# Mutational analysis of a nanobody against an LppA family lipoprotein

The site on the LppA family lipoprotein of Oerskovia jenensis posed a mixed chemical problem. Its strands and loops placed valine, leucine and glycine beside acidic, basic and hydroxyl groups, so a binder had to cover nonpolar surface without leaving buried polar groups unpaired.

Target sequence: MNTVFRRSVALVTGLLVAGLATGCATERSVDSMQDVKVVAEQGEELLAEVRTAIDQAVGPVTWDEMDASHFTETGEKVDGFRLARYTSANWVVQEPLIADPDRWTAALQATEATLQDHGYSTDTQILGTDKHAVVVWHDDTGRSIELGSSKATVLYFESGPQLGDPVDQ

Starting nanobody: QVQLVESGGGLVQAGGSLRLSCAASGSTFSTYDIGWYRQAPGKQRDFLAVISDEGDTNYADSVKGRFTISRDNAKNTAYLQMNSLKVEDTAVYYCAAIEFDYRIYYYWGQGTQVTVSS

Predicted structure:
């Protein structure tokens, strides 16, 4: 859960910066990392596929692109590269799909089917209840897709740590 | 913005029980969903339980039947009752306030250590 939301927390008073803990000091081999810009492009293509799959499953919805995408340096350096992560914009449907359980189930199923075709696995995290929920899918490289619904429905991609700029630059 | 402080962690023998508290300040507690999570060294943060602003609950399969989440809006506090603790429950436990609006925001506490000894 180390996304754009965490910046809000760290900004505050969280000078105790859970942000450094991106918690996740999850050990990753540099051999499994890719250029973060390439990962960002792949993530955007995947988001577009997911939006299309949801549209087909729940009927026409309008997706607004909100909260501009960005890259963040993690502060780590590996094998001559700085590590970075990419966070997409929030893709927002201004209606709460979860308020109609059949539509919410269809959206979840369409998302999961699309992501399984791209190697996302069953380490899915399901957060929430039948009125407010967030579902997160991960692949084995640390990339994630999150779909949440309450007053609106929000979809976004996060790359996890990937290869950023060379250290000498 | 809401600020959260976890308490109630500590050392407990396997099979024992522990009750964690998540005290909120700085904002209206009753409007948030509250979640409990944990993170063991070298692992991702795992979801455990959530309670909505209306009291509906959901649990991770790994803790169903052993853990119970509750909230007391008058005291701005959520709780995680943990029973039948196992060594593998050893972790830092976090609560989060989850703001479901047009966007979803998470506000995390600092964590409290739970250590389960055999």
């Amino acid at each position: 859960m180390n996304t754009v939301f965490r910046r809000s927390v760290a900004l505050v008073t969280g000078l105790l910066v859970a942000g450094l803990a991106t918690g996740c000091a999850t050990e990753r081999s540099v051999d499994s990392m890719q250029d973060v810009k390439v990962v960002a492009e792949q993530g955007e293509e995947l988001l577009a596929e997911v939006r299309t799959a949801i549209d087909q499953a729940v009927g026409p919805v309008t997706w607004d692109e909100m909260d501009a995408s960005h890259f963040t340096e993690t502060g780590e350096k590996v094998d001559g590269f700085r590590l970075a992560r990419y966070t997409s914009a929030n893709w927002v449907v201004q209606e709460p799909l979860i308020a109609d359980p059949d539509r919410w189930t269809a959206a979840l199923q369409a998302t999961e089917a699309t992501l399984q075709d791209h190697g996302y696995s069953t380490d899915t995290q399901i957060l929430g209840t039948d009125k407010h929920a967030v579902v997160v899918w991960h692949d084995d490289t640390g990339r994630s897709i999150e779909l949440g619904s309450s007053k609106a429905t929000v979809l976004y991609f996060e790359s996890g740590p990937q290869l950023g700029d060379p250290v000498d630059q | 913005q809401v600020q959260l402080v976890e308490s109630g962690g500590g050392l407990v023998q396997a099979g024992g029980s522990l009750r964690l508290s998540c005290a909120a300040s700085g904002s209206t507690f009753s409007t948030y969903d509250i979640g409990w999570y944990r993170q063991a060294p070298g692992k991702q943060r795992d979801f455990l339980a959530v309670i909505s602003d209306e009291g509906d609950t959901n649990y991770a399969d790994s803790v169903k039947g052993r853990f119970t989440i509750s909230r007391d809006n008058a005291k701005n506090t959520a709780y995680l009752q943990m029973n039948s603790l196992k060594v593998e429950d050893t972790a830092v436990y976090y609560c989060a306030a989850i703001e479901f609006d047009y966007r979803i925001y998470y506000y995390w506490g600092q964590g409290t250590q739970v250590t389960v000894s055999s």

Residues are numbered sequentially along each chain, not by an antibody scheme, and belong to the nanobody unless assigned to the target. All structures and effects were computed rather than measured. Each design was made from, and compared with, the best one so far, termed the incumbent.

## 1. I104T

The predicted effect of I104T on binding was neutral. In CDR3, isoleucine had rested against target V134 and G148, whereas threonine only grazed target V134 and E146. Neighboring R103 traded its salt bridge to target D67 for hydrogen bonds to target S88 and N90, possibly compensating. The starting design remained the incumbent.

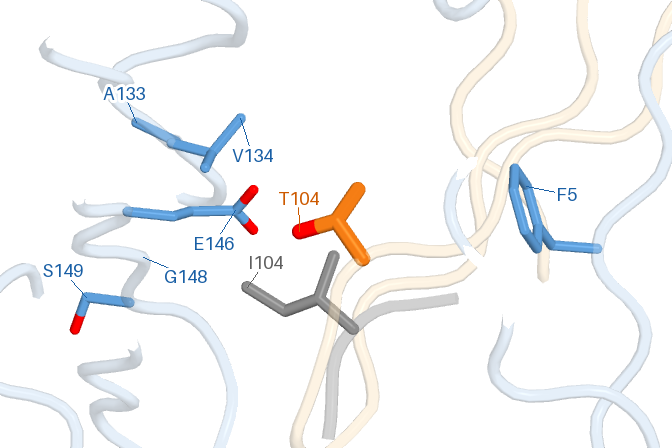
I104T near target V134, E146 and G148, with the old side chain gray, the new one orange and target residues blue. Throughout, dashed lines are the polar contacts of just the one model drawn; the discussion ignores those that don't recur across predictions.

## 2. D101L

No effect on affinity was expected from D101L, which was not kept. This CDR3 position lost a salt bridge to target K151 and a backbone hydrogen bond to target S150. The backbone of F100 took over the latter, perhaps limiting the cost.

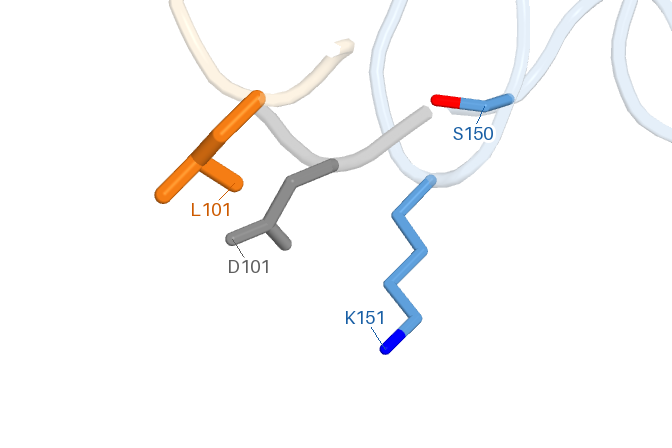
D101L beside target S150 and K151.

## 3. E54D

In the model, E54D seemed not to matter for binding and was set aside. The shorter CDR2 side chain preserved the salt bridge to target K131, suggesting that either acid had sufficient reach.

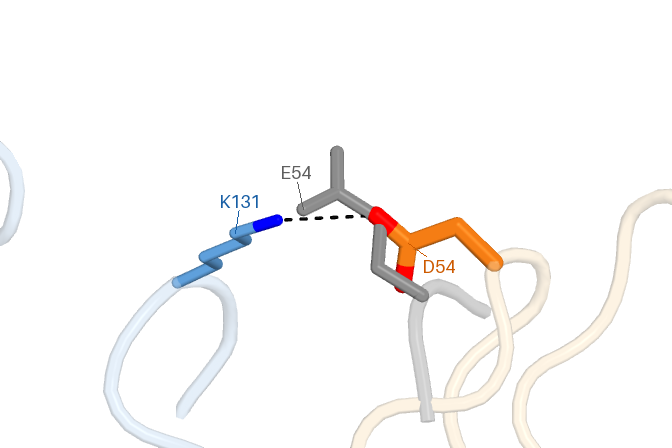
E54D beside target K131.

## 4. Y106W

The Y106W variant was predicted to bind better and became the incumbent. The CDR3 tyrosine had lain against target L127. Tryptophan kept that contact, reached target V134 and hydrogen-bonded to target E146. Its broad ring and NH donor plausibly suited a nonpolar patch bordered by a carboxylate.

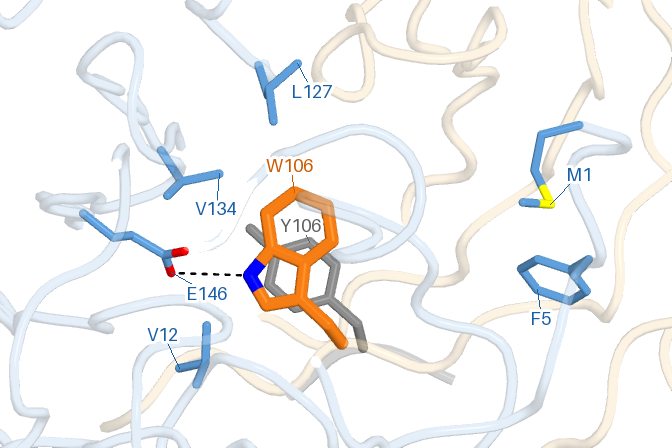
Y106W with target L127, V134 and E146.

## 5. D33Y, F100W and Y102F

The computed consequence of combining D33Y, F100W and Y102F was greatly weakened binding, and none was kept. In CDR1, D33 had hydrogen-bonded to target H132. In CDR3, F100 had covered target H132, A133, V134 and S150, while Y102 met target K151 and A152. The variant could not be placed reliably. Added bulk near target H132 may have interfered, but no single mutation could be blamed.

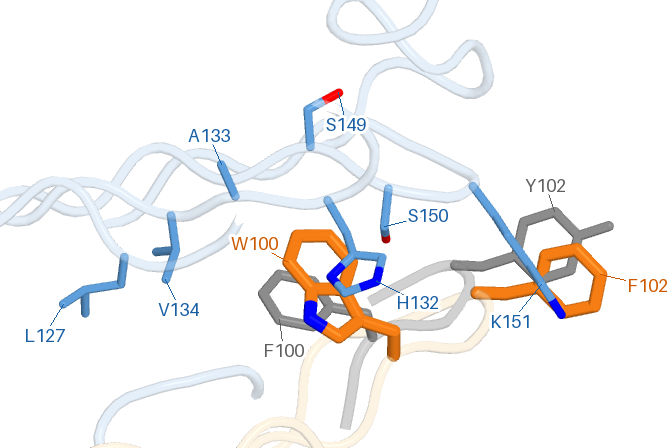
F100W and Y102F laid onto the earlier design's pose, near target H132, V134, S150 and K151.

## 6. D101W

In the modelled complex, the D101W variant bound about as favorably as the incumbent and was not adopted. Tryptophan leaned against target K151 in place of the salt bridge, and F100 again picked up the backbone hydrogen bond to target S150. The charge at position 101 thus appeared dispensable.

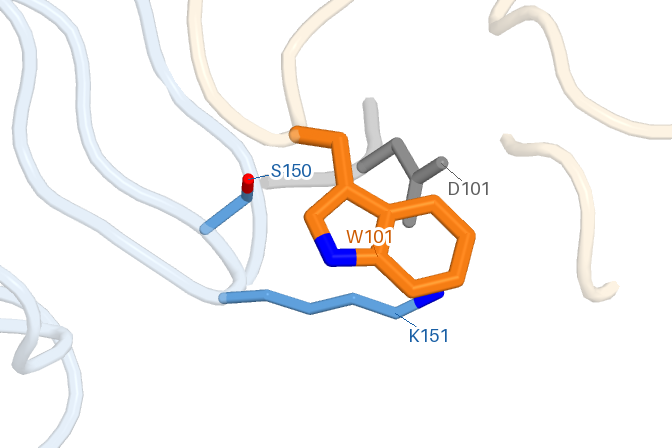
D101W beside target S150 and K151.

## 7. D56Q

The predicted effect of D56Q on binding was favorable, and the mutation was carried forward. Both CDR2 side chains contacted target T129, so the contacts did not explain the gain. D56 had been near target D130 in the starting design, making relief of charge repulsion one possibility.

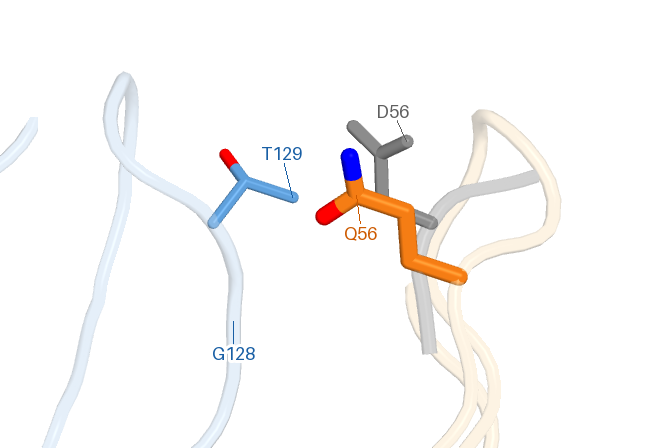
D56Q beside target G128 and T129.

## 8. I98L

The expected effect of I98L on affinity was detrimental, so isoleucine stayed. It had only brushed target L127 from CDR3, whereas leucine pressed against target L127 and V134. The added contact did not account for the loss, although leucine's different branching may have fitted poorly.

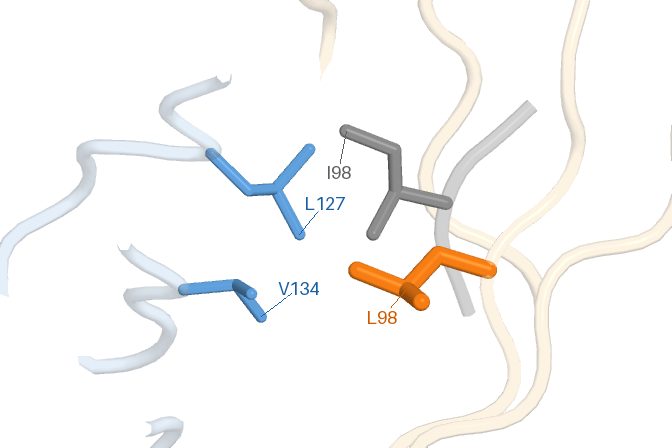
I98L with target L127 and V134.

## 9. N58R

N58R seemed to make no difference to predicted binding and was dropped. Asparagine's hydrogen bond from CDR2 to target Q125 gave way to glancing contacts with target Q125 and L127, suggesting that the bond had contributed little.

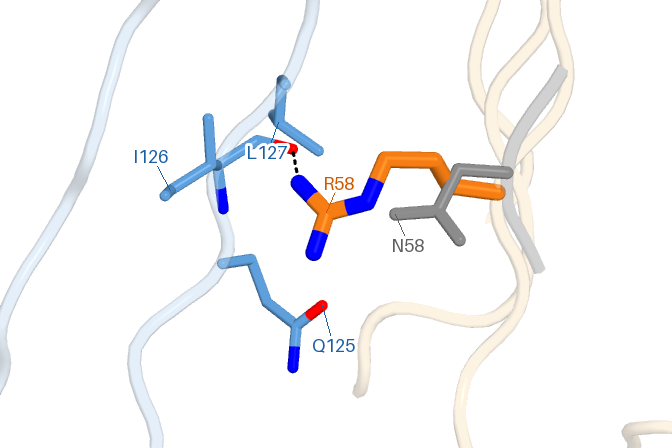
N58R near target Q125, I126 and L127.

## 10. Y105L

The Y105L variant was predicted to bind worse and was rejected. The CDR3 tyrosine had lain against target R6, while leucine found no stable partner. Y102 also lost contact with target K151, and either loss could have contributed.

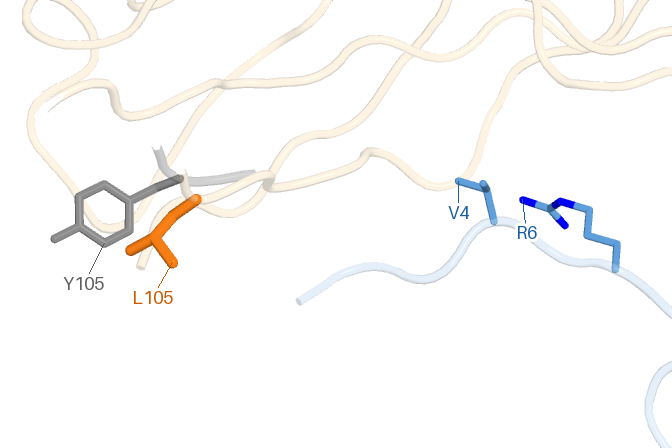
Y105L near target V4 and R6.

## 11. W106Y

The reversion W106Y weakened computed binding, so tryptophan was retained. Tyrosine still hydrogen-bonded to target E146 but no longer covered target L127 and V134. Tryptophan's advantage therefore probably lay more in nonpolar coverage than in the hydrogen bond.

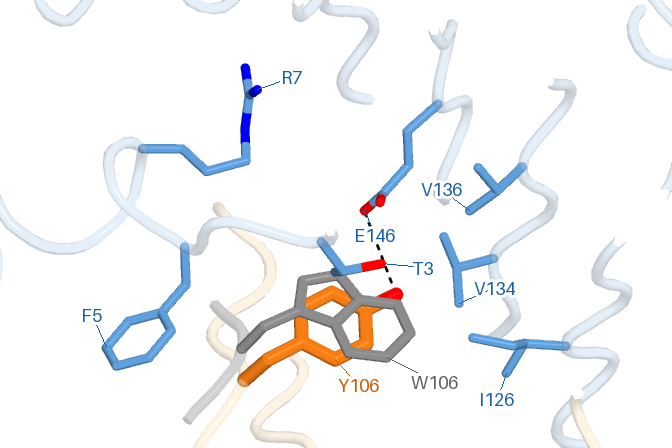
W106Y with target I126, V134 and E146.

## 12. D53S, I98V and F100L

In the modelled complex, the variant carrying D53S, I98V and F100L bound more favorably than the incumbent and replaced it. Position 53 in CDR2 stayed in marginal contact with target H132, while V98 settled against target L127. L100 kept phenylalanine's partners, adding target G148 and a backbone hydrogen bond to target S150. Elsewhere, I104 gained contact with target E146 and L147, and R103 lost its salt bridge. This comparison could not apportion credit among the mutations.

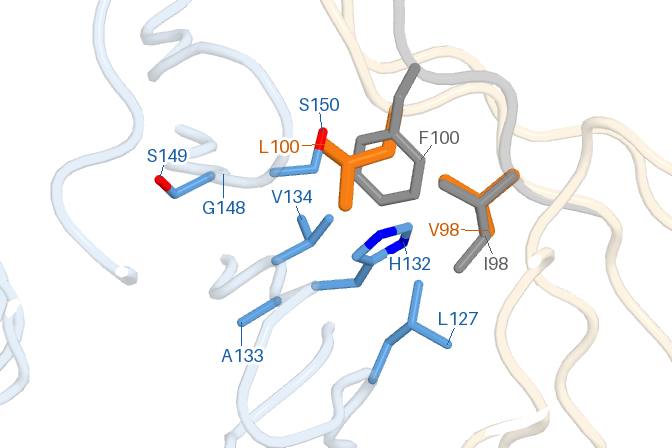
F100L and I98V, with the old binder laid onto the new pose, near target L127, H132, V134, G148 and S150.

## 13. V50W

The predicted effect of V50W on binding was detrimental, and valine was kept. This CDR2 residue had fitted against target L127 and G128. Tryptophan retained only the former, and L100 lost its packing against target S150, suggesting that the large ring displaced the binder.

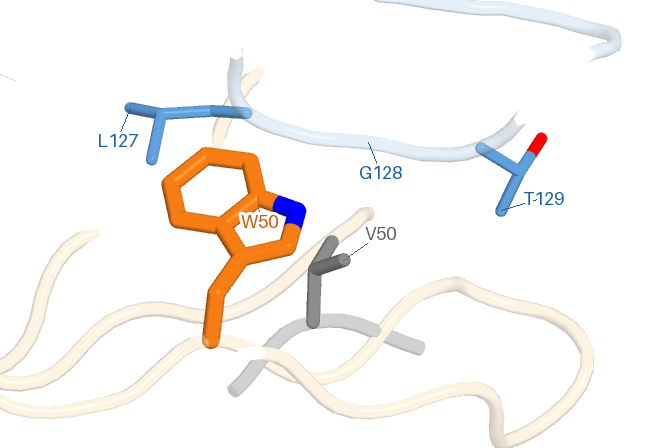
V50W beside target L127, G128 and T129.

## 14. Y105T

Y105T was expected to benefit affinity and entered the incumbent. By this stage the tyrosine had no persistent target contact, unlike in design 10, and threonine made none either. The pose shifted and R103 regained its salt bridge to target D67, so the benefit was probably indirect, perhaps through the conformation of CDR3.

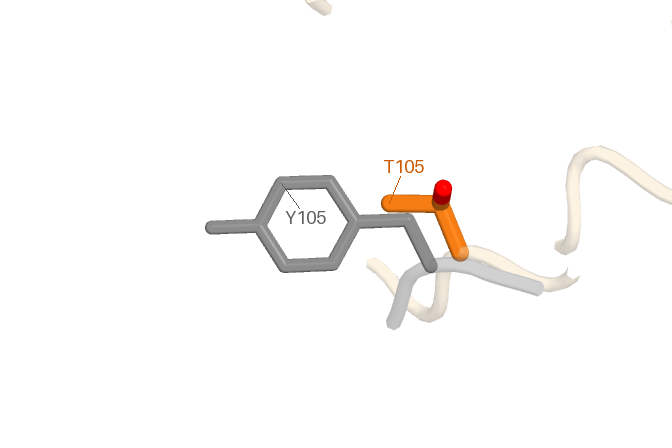
Y105T, with no target residue close enough to be drawn.

## 15. I104Y

I104Y seemed to hurt predicted binding severely and was discarded. Isoleucine had nestled among target V134, E146, L147, V154 and Y156, whereas the variant had no dependable binding orientation. Since the smaller threonine had been tolerated earlier, the aromatic ring was probably too large for this space.

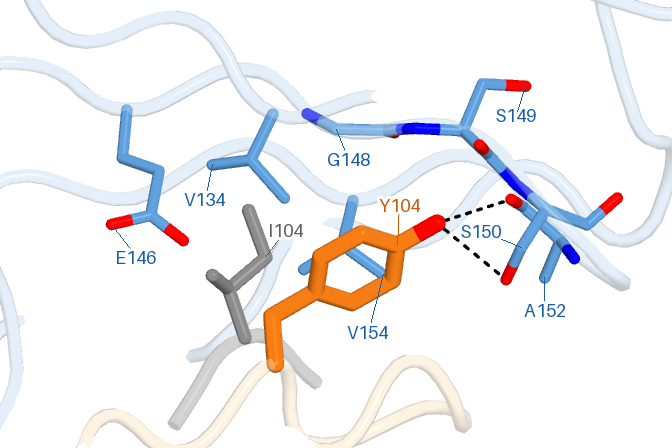
I104Y with target V134, E146, G148 and V154.

## 16. L100F

The L100F variant was predicted to bind far worse, so leucine remained. Phenylalanine reached target L127 but lost target G148, S149 and the backbone hydrogen bond to target S150. Framework R45 also lost its hydrogen bond to target T124. This reversion isolated the value of leucine, which apparently sat better against the target strand. Earlier incumbents had accommodated phenylalanine, so the size of the penalty may have depended on the other mutations.

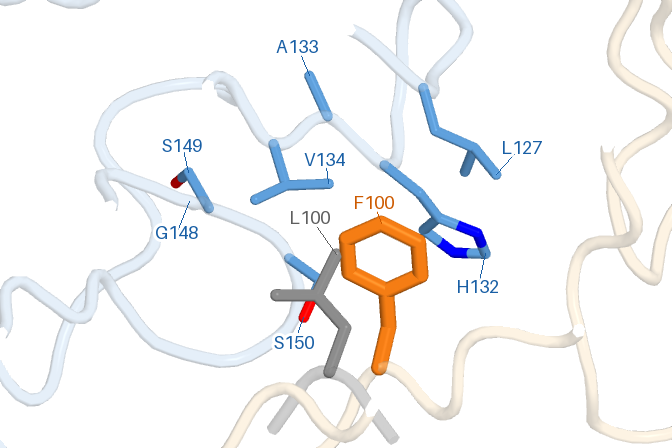
L100F with target L127, H132, V134, G148, S149 and S150.

## The best design and the preferences of the target

Design 14 was the best overall, with far better predicted binding than the start. It carried D53S, D56Q, I98V, F100L, Y105T and Y106W.

Final sequence: QVQLVESGGGLVQAGGSLRLSCAASGSTFSTYDIGWYRQAPGKQRDFLAVISSEGQTNYADSVKGRFTISRDNAKNTAYLQMNSLKVEDTAVYYCAAVELDYRITWYWGQGTQVTVSS

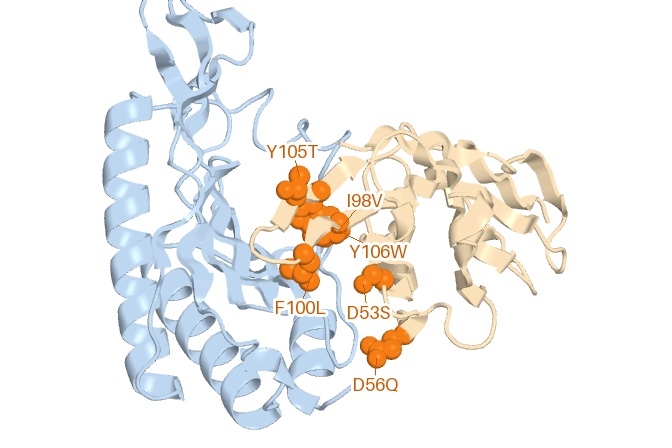
The final complex, with the target pale blue, the binder pale orange and side chains that differ from the start as orange spheres.

The predictions favored a nonpolar CDR3 core around target V134. It comprised leucine at 100, with its backbone bonded to target S150, a compact branched residue at 104, and tryptophan at 106 beside target E146. Around this core they favored valine at 50 against target L127, neutral glutamine at 56 and, in the final context, threonine at 105. D33 and R103 supplied polar contacts to target H132 and D67, although neither was tested alone. Positions 54, 58 and 101 tolerated the substitutions tried. The predictions argued against leucine at 98 or 105, tryptophan at 50 and, most strongly, aromatic rings in place of L100 or I104.